Single mutations in a minibinder against the nitrite reductase (NADH) small subunit

The starting design is a 64-residue minibinder modelled against the small subunit of nitrite reductase (NADH), where it lies along the target's strands and a segment near its N-terminus. Nothing here was measured: all structures and effects come from a structure prediction model.

Target: MSTSTWGSEAVVAEPGARGAGGTGWEAVCRASDLAVERGAAALVGGQQVALFRLTDGRVLAVQQLDPFSGANVMSRGIVGTRGGVPTVASPMYKQVFALETGVCLDPVGFLPVLAAGPDLVTWPVEVRAGVVHVGVPAADGTAC

Starting design: GYYIFNEKILQKIKNLDIIPLPKSYIKEVFWKGRKAYLVPAFKKSGEFIYLVVKEEDFEIYLNQ

Co-folded model of the target and the binder:
């Protein structure tokens, strides 16, 4: 079944541009471009991704698409913690997600509007020489 | 605030036969190590897409 969701159908519009093919990792921005505990939006492998730089120096990536509002807004979410676990709260209806796993920790009494359910997709992230790289999974979801 | 497409982007919109949404829906993203803009649009078929516009191809005028 094909998806018609907003966040999954980005079109690259550079004249003559083609993807370089599926690489395992895409350079996205410098780590210094990211404010600590503030989200930033990115486009990675045609998908909108929210990046979060944490106080411990890690950069984590989750989907931009909010499962409860249907909007690409997770980069505007508020970073927090629950029992030492880093979290993000949706800017729309305040659902809370674990940043490391994407698991919805608190649906705030709402049902998700996405068929895929209440959790956020996550991407692997590596910071190499100050540059944020995001892993683009294979078609079957295998991480690199 | 509002955005102005340059001639290159206007020609691309025409060539793709798409209808951009109002400019207030344009959002900034990091893309391939640089800043870019997502321009939401519909194809004439009704399909929703984003046109990805490089920063150098896009003028932004921000006012209240």
């Amino acid at each position: 079944m094909s998806t018609s969701t907003w966040g999954s159908e980005a079109v690259v519009a550079e004249p003559g541009a083609r993807g370089a093919g599926g690489t395992g990792w895409e350079a996205v921005c410098r780590a210094s471009d990211l404010a600590v505990e503030r989200g930033a939006a990115a486009l990675v492998g045609g998908q909108q991704v929210a990046l979060f730089r944490l106080t411990d120096g890690r950069v984590l990536a989750v989907q931009q698409l909010d499962p409860f509002s249907g909007a690409n807004v997770m980069s505007r979410g508020i970073v927090g913690t629950r029992g030492g676990v880093p979290t993000v709260a949706s800017p729309m209806y305040k659902q809370v997600f674990a940043l490391e796993t994407g698991v919805c920790l608190d649906p705030v009494g709402f049902l998700p509007v996405l068929a895929a359910g209440p959790d956020l997709v996550t991407w692997p992230v590596e910071v190499r020489a100050g540059v944020v790289h995001v892993g683009v999974p294979a078609a079957d979801g295998t991480a690199c | 605030g509002y955005y102005i497409f340059n001639e290159k982007i206007l020609q691309k919109i025409k060539n793709l036969d798409i209808i951009p949404l109002p400019k207030s829906y344009i959002k900034e993203v990091f893309w391939k190590g640089r800043k870019a803009y997502l321009v939401p649009a519909f194809k004439k078929s009704g399909e929703f897409i984003y046109l990805v516009v490089k920063e150098e191809d896009f003028e932004i005028y921000l006012n209240q």

In the binder's third strand, F30 forms backbone hydrogen bonds with target A41 and L43, flanked by nonpolar contacts from binder V29 and W31. In the following loop, binder G33 pairs with the backbone of target A27 and V28. The binder's fifth strand follows the target's N-terminal segment and hydrogen-bonds to target V11. All mutations are in the binder, each made on the best design so far and compared with it.

1. K32N is predicted to bind far worse. The loop lysine only grazes target A27 and V28, yet with asparagine the model cannot place the binder reliably. Such light contacts do not explain so large a loss.

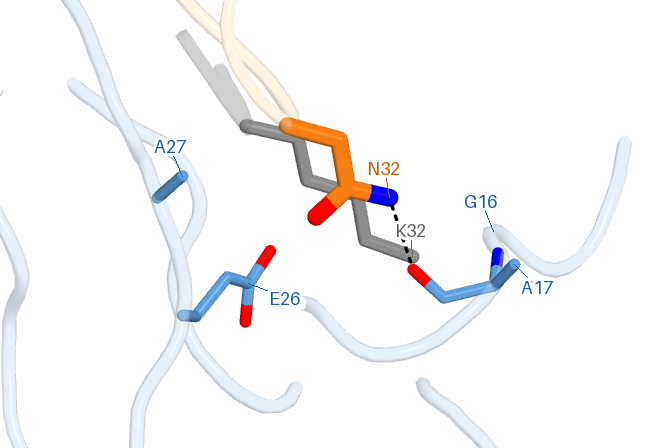
K32N near target E26 and A27, with the old side chain gray, the new one orange and target residues blue. These views use one predicted model apiece and draw its polar contacts as dashes; only those that persist from model to model count as bonds in the text.

2. L51I is predicted to be tolerated, with no clear gain. In the fifth strand, leucine rests against target A13, whereas isoleucine brushes target W6, A10 and V11 in a shifted pose. This particular contact with target A13 appears dispensable.

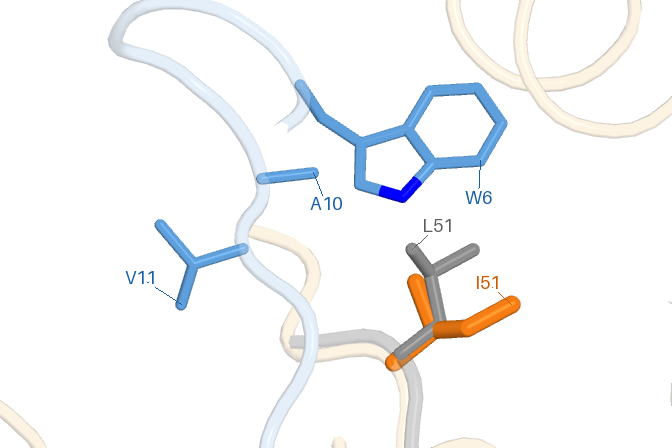
L51I near target W6, A10 and V11, with the old binder laid onto the new pose.

3. Y50W leaves predicted binding about the same. Tryptophan keeps the fifth strand's backbone pairing with target V11, lies against target W6 and A10, and hydrogen-bonds to the backbone of target W6. The larger ring's added contacts bring no evident advantage, and tyrosine stays.

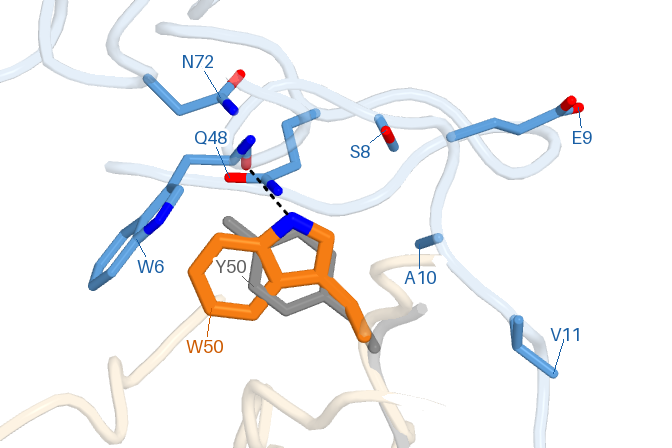
Y50W with target W6, A10, V11 and Q48.

4. F48K is predicted to be severely damaging. The fifth-strand phenylalanine sits against target W6, and the lysine variant has no dependable placement. Exchanging an aromatic ring for a charge may remove useful hydrophobic packing, against the target or within the binder.

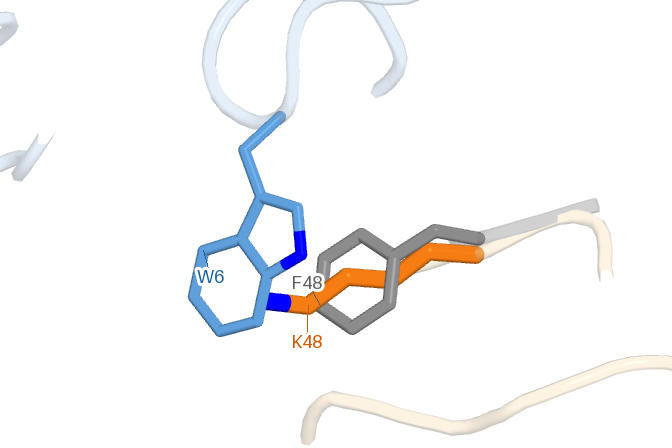
F48K beside target W6, with the variant laid onto the earlier pose.

5. With K8R, the design is about as likely to bind, by the model. The pose shifts, but neither residue at this first-helix position keeps a lasting contact with the target, and both are positively charged. The starting design remains the best so far.

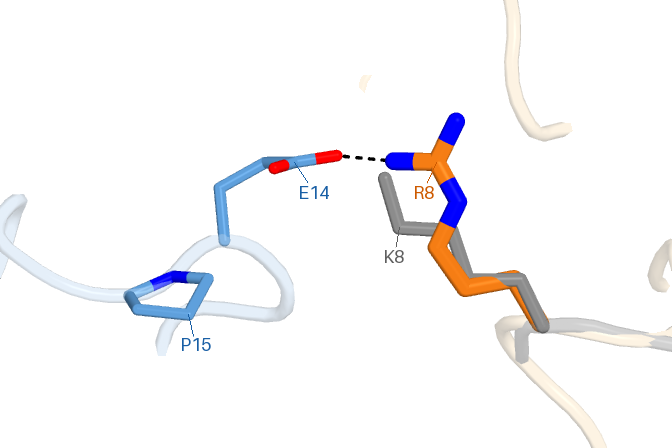
K8R with target E14 and P15.

6. W31I makes the design far less likely to bind, by the model. The third-strand tryptophan covers target V12 and L43, while isoleucine leaves the binder's position uncertain. The smaller, branched side chain probably cannot span this hydrophobic patch as the broad indole ring does.

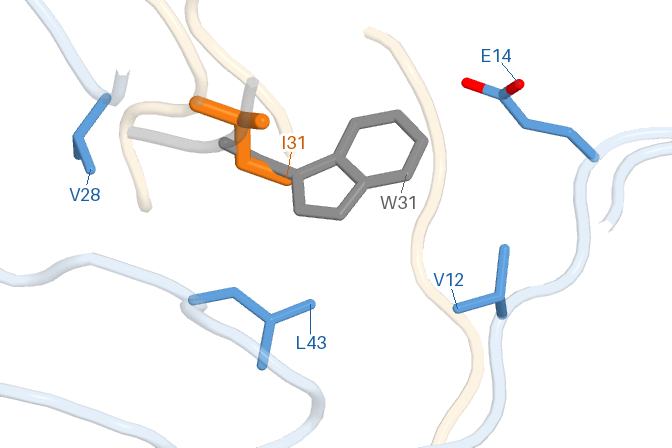
W31I near target V12, V28 and L43, with the variant laid onto the earlier pose.

7. G33V is predicted to bind better and is carried forward. Glycine offers this loop only backbone hydrogen bonds, to target A27 and V28. Valine keeps the bond to target V28 and sets its side chain against target A27 and C29, so added nonpolar contact plausibly outweighs the lost bond.

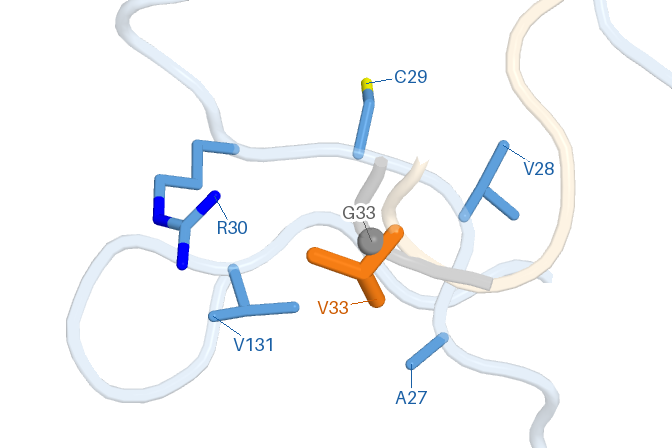
G33V with target A27, V28 and C29.

8. F48K, now made alongside V33, is predicted to be very harmful. In this background binder F48 has no persistent target contact, yet lysine again leaves the complex poorly defined. Lost contact with target W6 therefore cannot be the whole explanation for round 4.

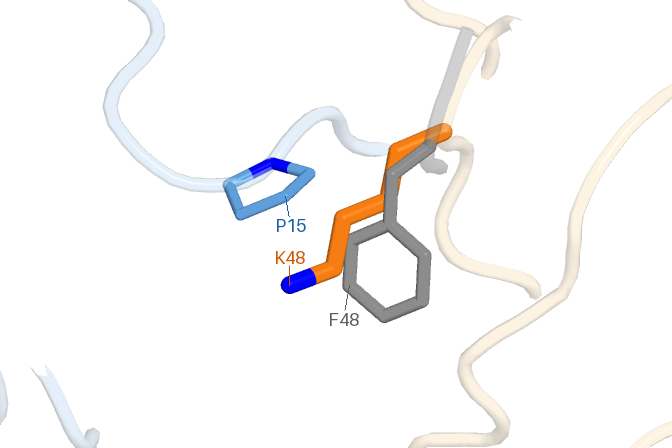
F48K with target P15, the variant laid onto the earlier pose.

9. F48N is predicted to bind far worse. Asparagine is uncharged, but it too gives no reliable placement, which argues against charge alone as the cause. Target contacts do not account for this result; the phenylalanine may instead support the binder's own fold.

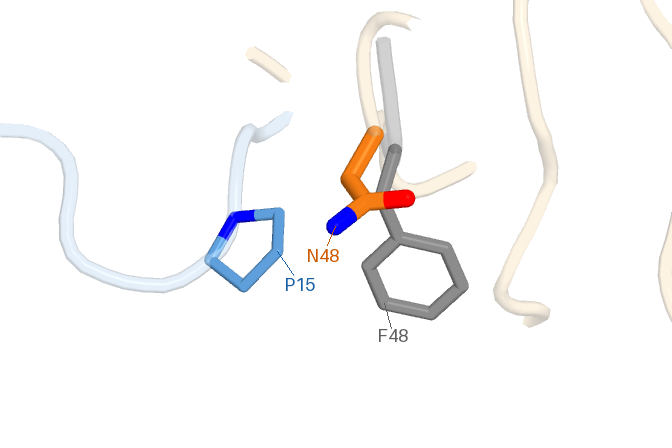
F48N with target P15, the variant laid onto the earlier pose.

10. F30L is predicted to be highly damaging. The third-strand phenylalanine nestles among target C29, D33, A40 and A42, and with leucine the model finds no convincing arrangement. Leucine is also hydrophobic, so the site seems to need the ring's size or flat shape.

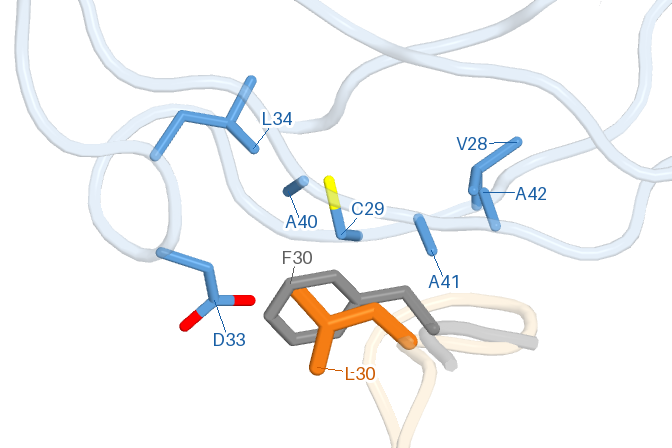
F30L among target C29, D33, A40 and A42, with the variant laid onto the earlier pose.

11. Q11K is predicted to be strongly advantageous and joins G33V in the best design so far. Neither side chain at this first-helix position steadily touches the target. The pose shifts, however, and binder Y2 now lies against target L43 and G46 and hydrogen-bonds to target Q48. The benefit appears indirect, and the contacts do not show how lysine brings it about.

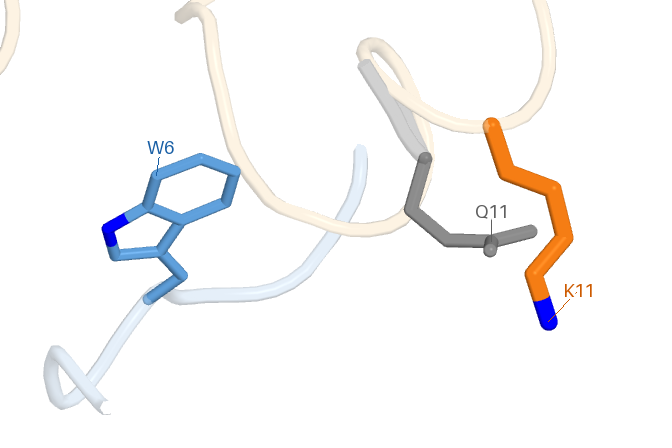
Q11K with target W6.

12. With F30V, the design is far less likely to bind, by the model. Binder F30 now contacts target V28, C29, D33 and A40 while pairing with the backbone of target A41 and L43. Valine suits strands but is probably too short to fill this site, and the binder's placement becomes unreliable.

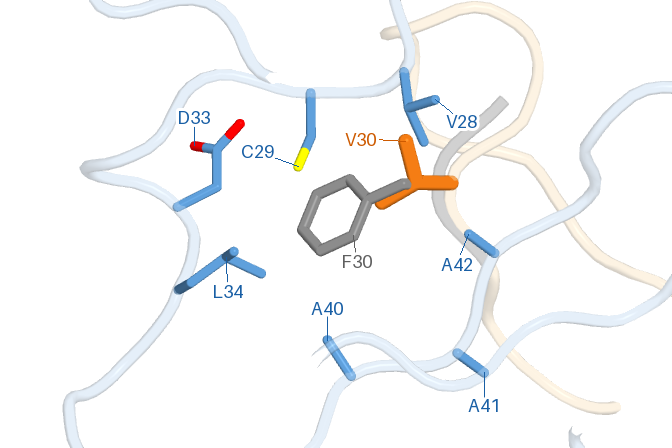
F30V among target V28, C29, D33 and A40, with the variant laid onto the earlier pose.

13. N6Y is predicted to be harmless but no improvement, and is not kept. The loop asparagine skims target E9, and tyrosine skims target W6 instead. Trading one marginal contact for another probably buries little of the new ring.

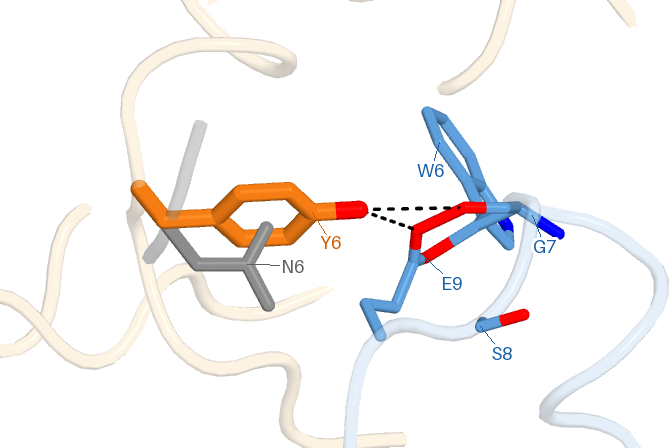
N6Y near target W6 and E9.

14. F30I is predicted to bind far worse. Phenylalanine's fit against target V28, C29, D33 and A40 gives way to an uncertain complex. Leucine, valine and isoleucine all fare badly here, suggesting that a branched aliphatic group cannot stand in for the aromatic ring.

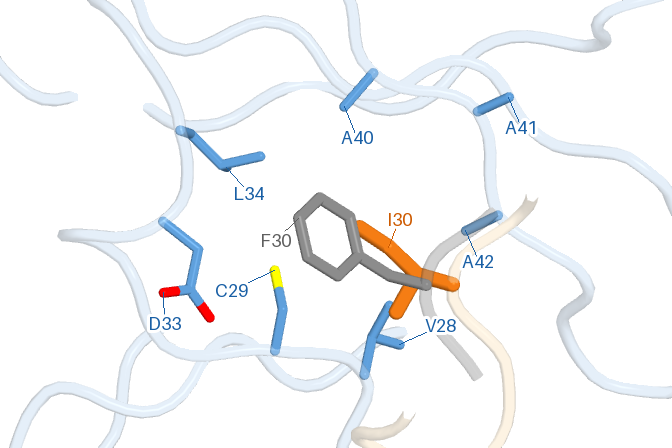
F30I among target V28, C29, D33 and A40.

15. Y50S is predicted to be harmful. Tyrosine hydrogen-bonds to target Q48 in this background, while the much shorter serine makes no lasting contact. Binder Y2 also loses its hold on target Q48 and meets target A13, and binder V29 trades target A42 for L43. Weaker engagement of target Q48 is a likely cause.

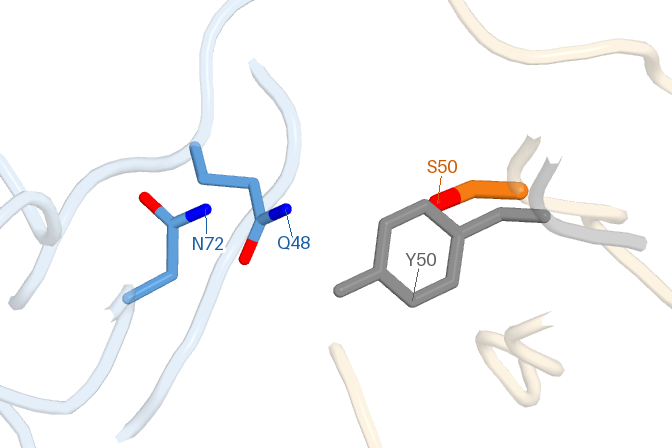
Y50S with target Q48 and N72.

16. V33I is predicted to bind about equally well. Isoleucine preserves the backbone bond to target V28 and the contact with target A27, though not that with target C29. The extra carbon seems to add nothing, and valine stays.

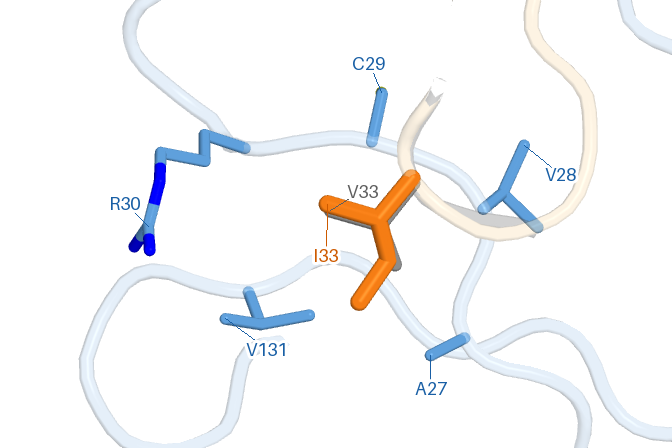
V33I with target A27, V28 and C29.

17. F5Y is predicted to be tolerated, without benefit, and is not carried forward. The loop phenylalanine leans on target W6, whereas the more polar tyrosine has no consistent target partner. This aromatic contact may contribute little by itself.

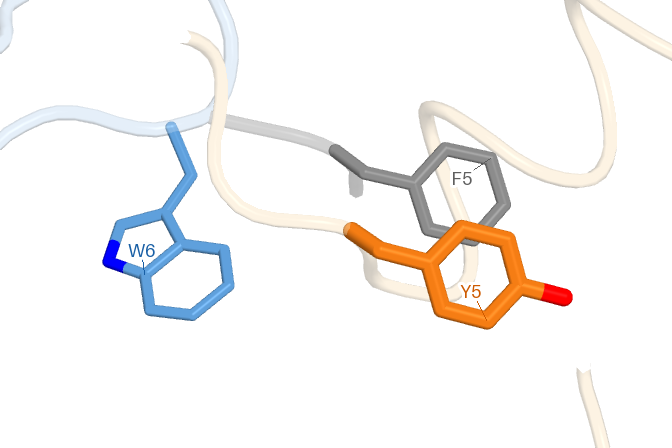
F5Y with target W6.

18. K27Q is predicted to be helpful and is kept. The third-strand lysine hydrogen-bonds to target Q48 and the backbone of target N72. Glutamine gives up those bonds and settles against target A41, while binder I4 gains contact with target A10. A shorter, neutral side chain may be easier to accommodate beside this nonpolar surface.

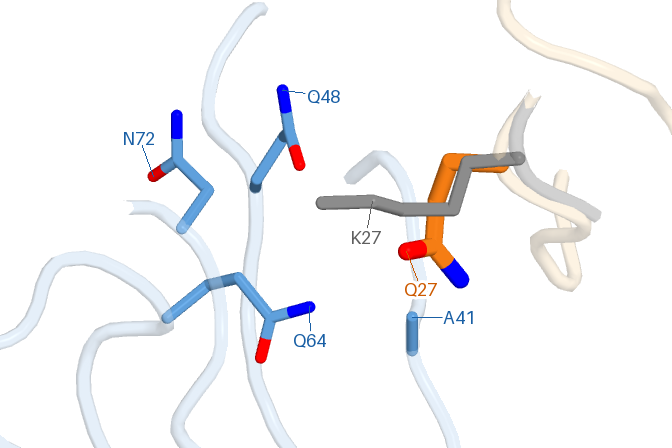
K27Q with target A41, Q48, Q64 and N72.

The best design overall carries Q11K, K27Q and G33V. It is predicted to bind far better than the start, and its interface is modelled with confidence.

Final design: GYYIFNEKILKKIKNLDIIPLPKSYIQEVFWKVRKAYLVPAFKKSGEFIYLVVKEEDFEIYLNQ

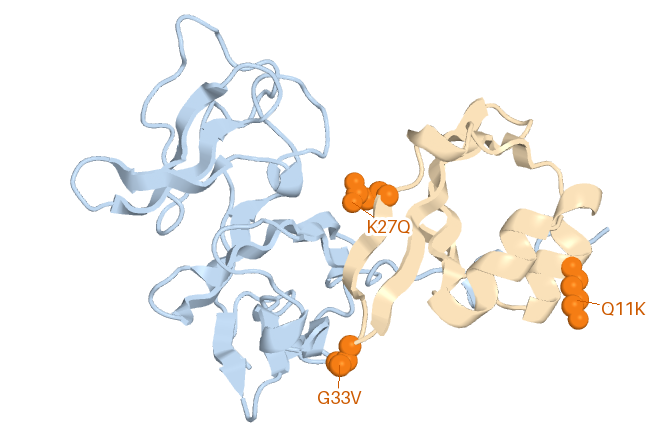
The final complex, with the target pale blue, the binder pale orange and the side chains that differ from the start as orange spheres.

The predictions favor a binder whose third strand pairs with the backbone of target A41 and L43 and presents large aromatic side chains: F30 against target V28, C29, D33 and A40, and W31 over target V12 and L43. Nearby, they prefer valine or isoleucine at binder position 33, against target A27, and glutamine over lysine at position 27, against target A41. Target Q48 takes hydrogen bonds from binder Y2 and Y50, in a pose that accompanies lysine at binder position 11. In the final model, the binder's first strand also pairs with target A10 and V12, and largely nonpolar binder residues surround target W6, although most of these positions are untested.

The predictions disfavor smaller aliphatic replacements at binder positions 30 and 31, serine at 50, asparagine at 32, and lysine or asparagine in place of F48. Binder positions 32 and 48 are sensitive even with little or no target contact, so a sparse contact pattern does not mark a residue as free to change.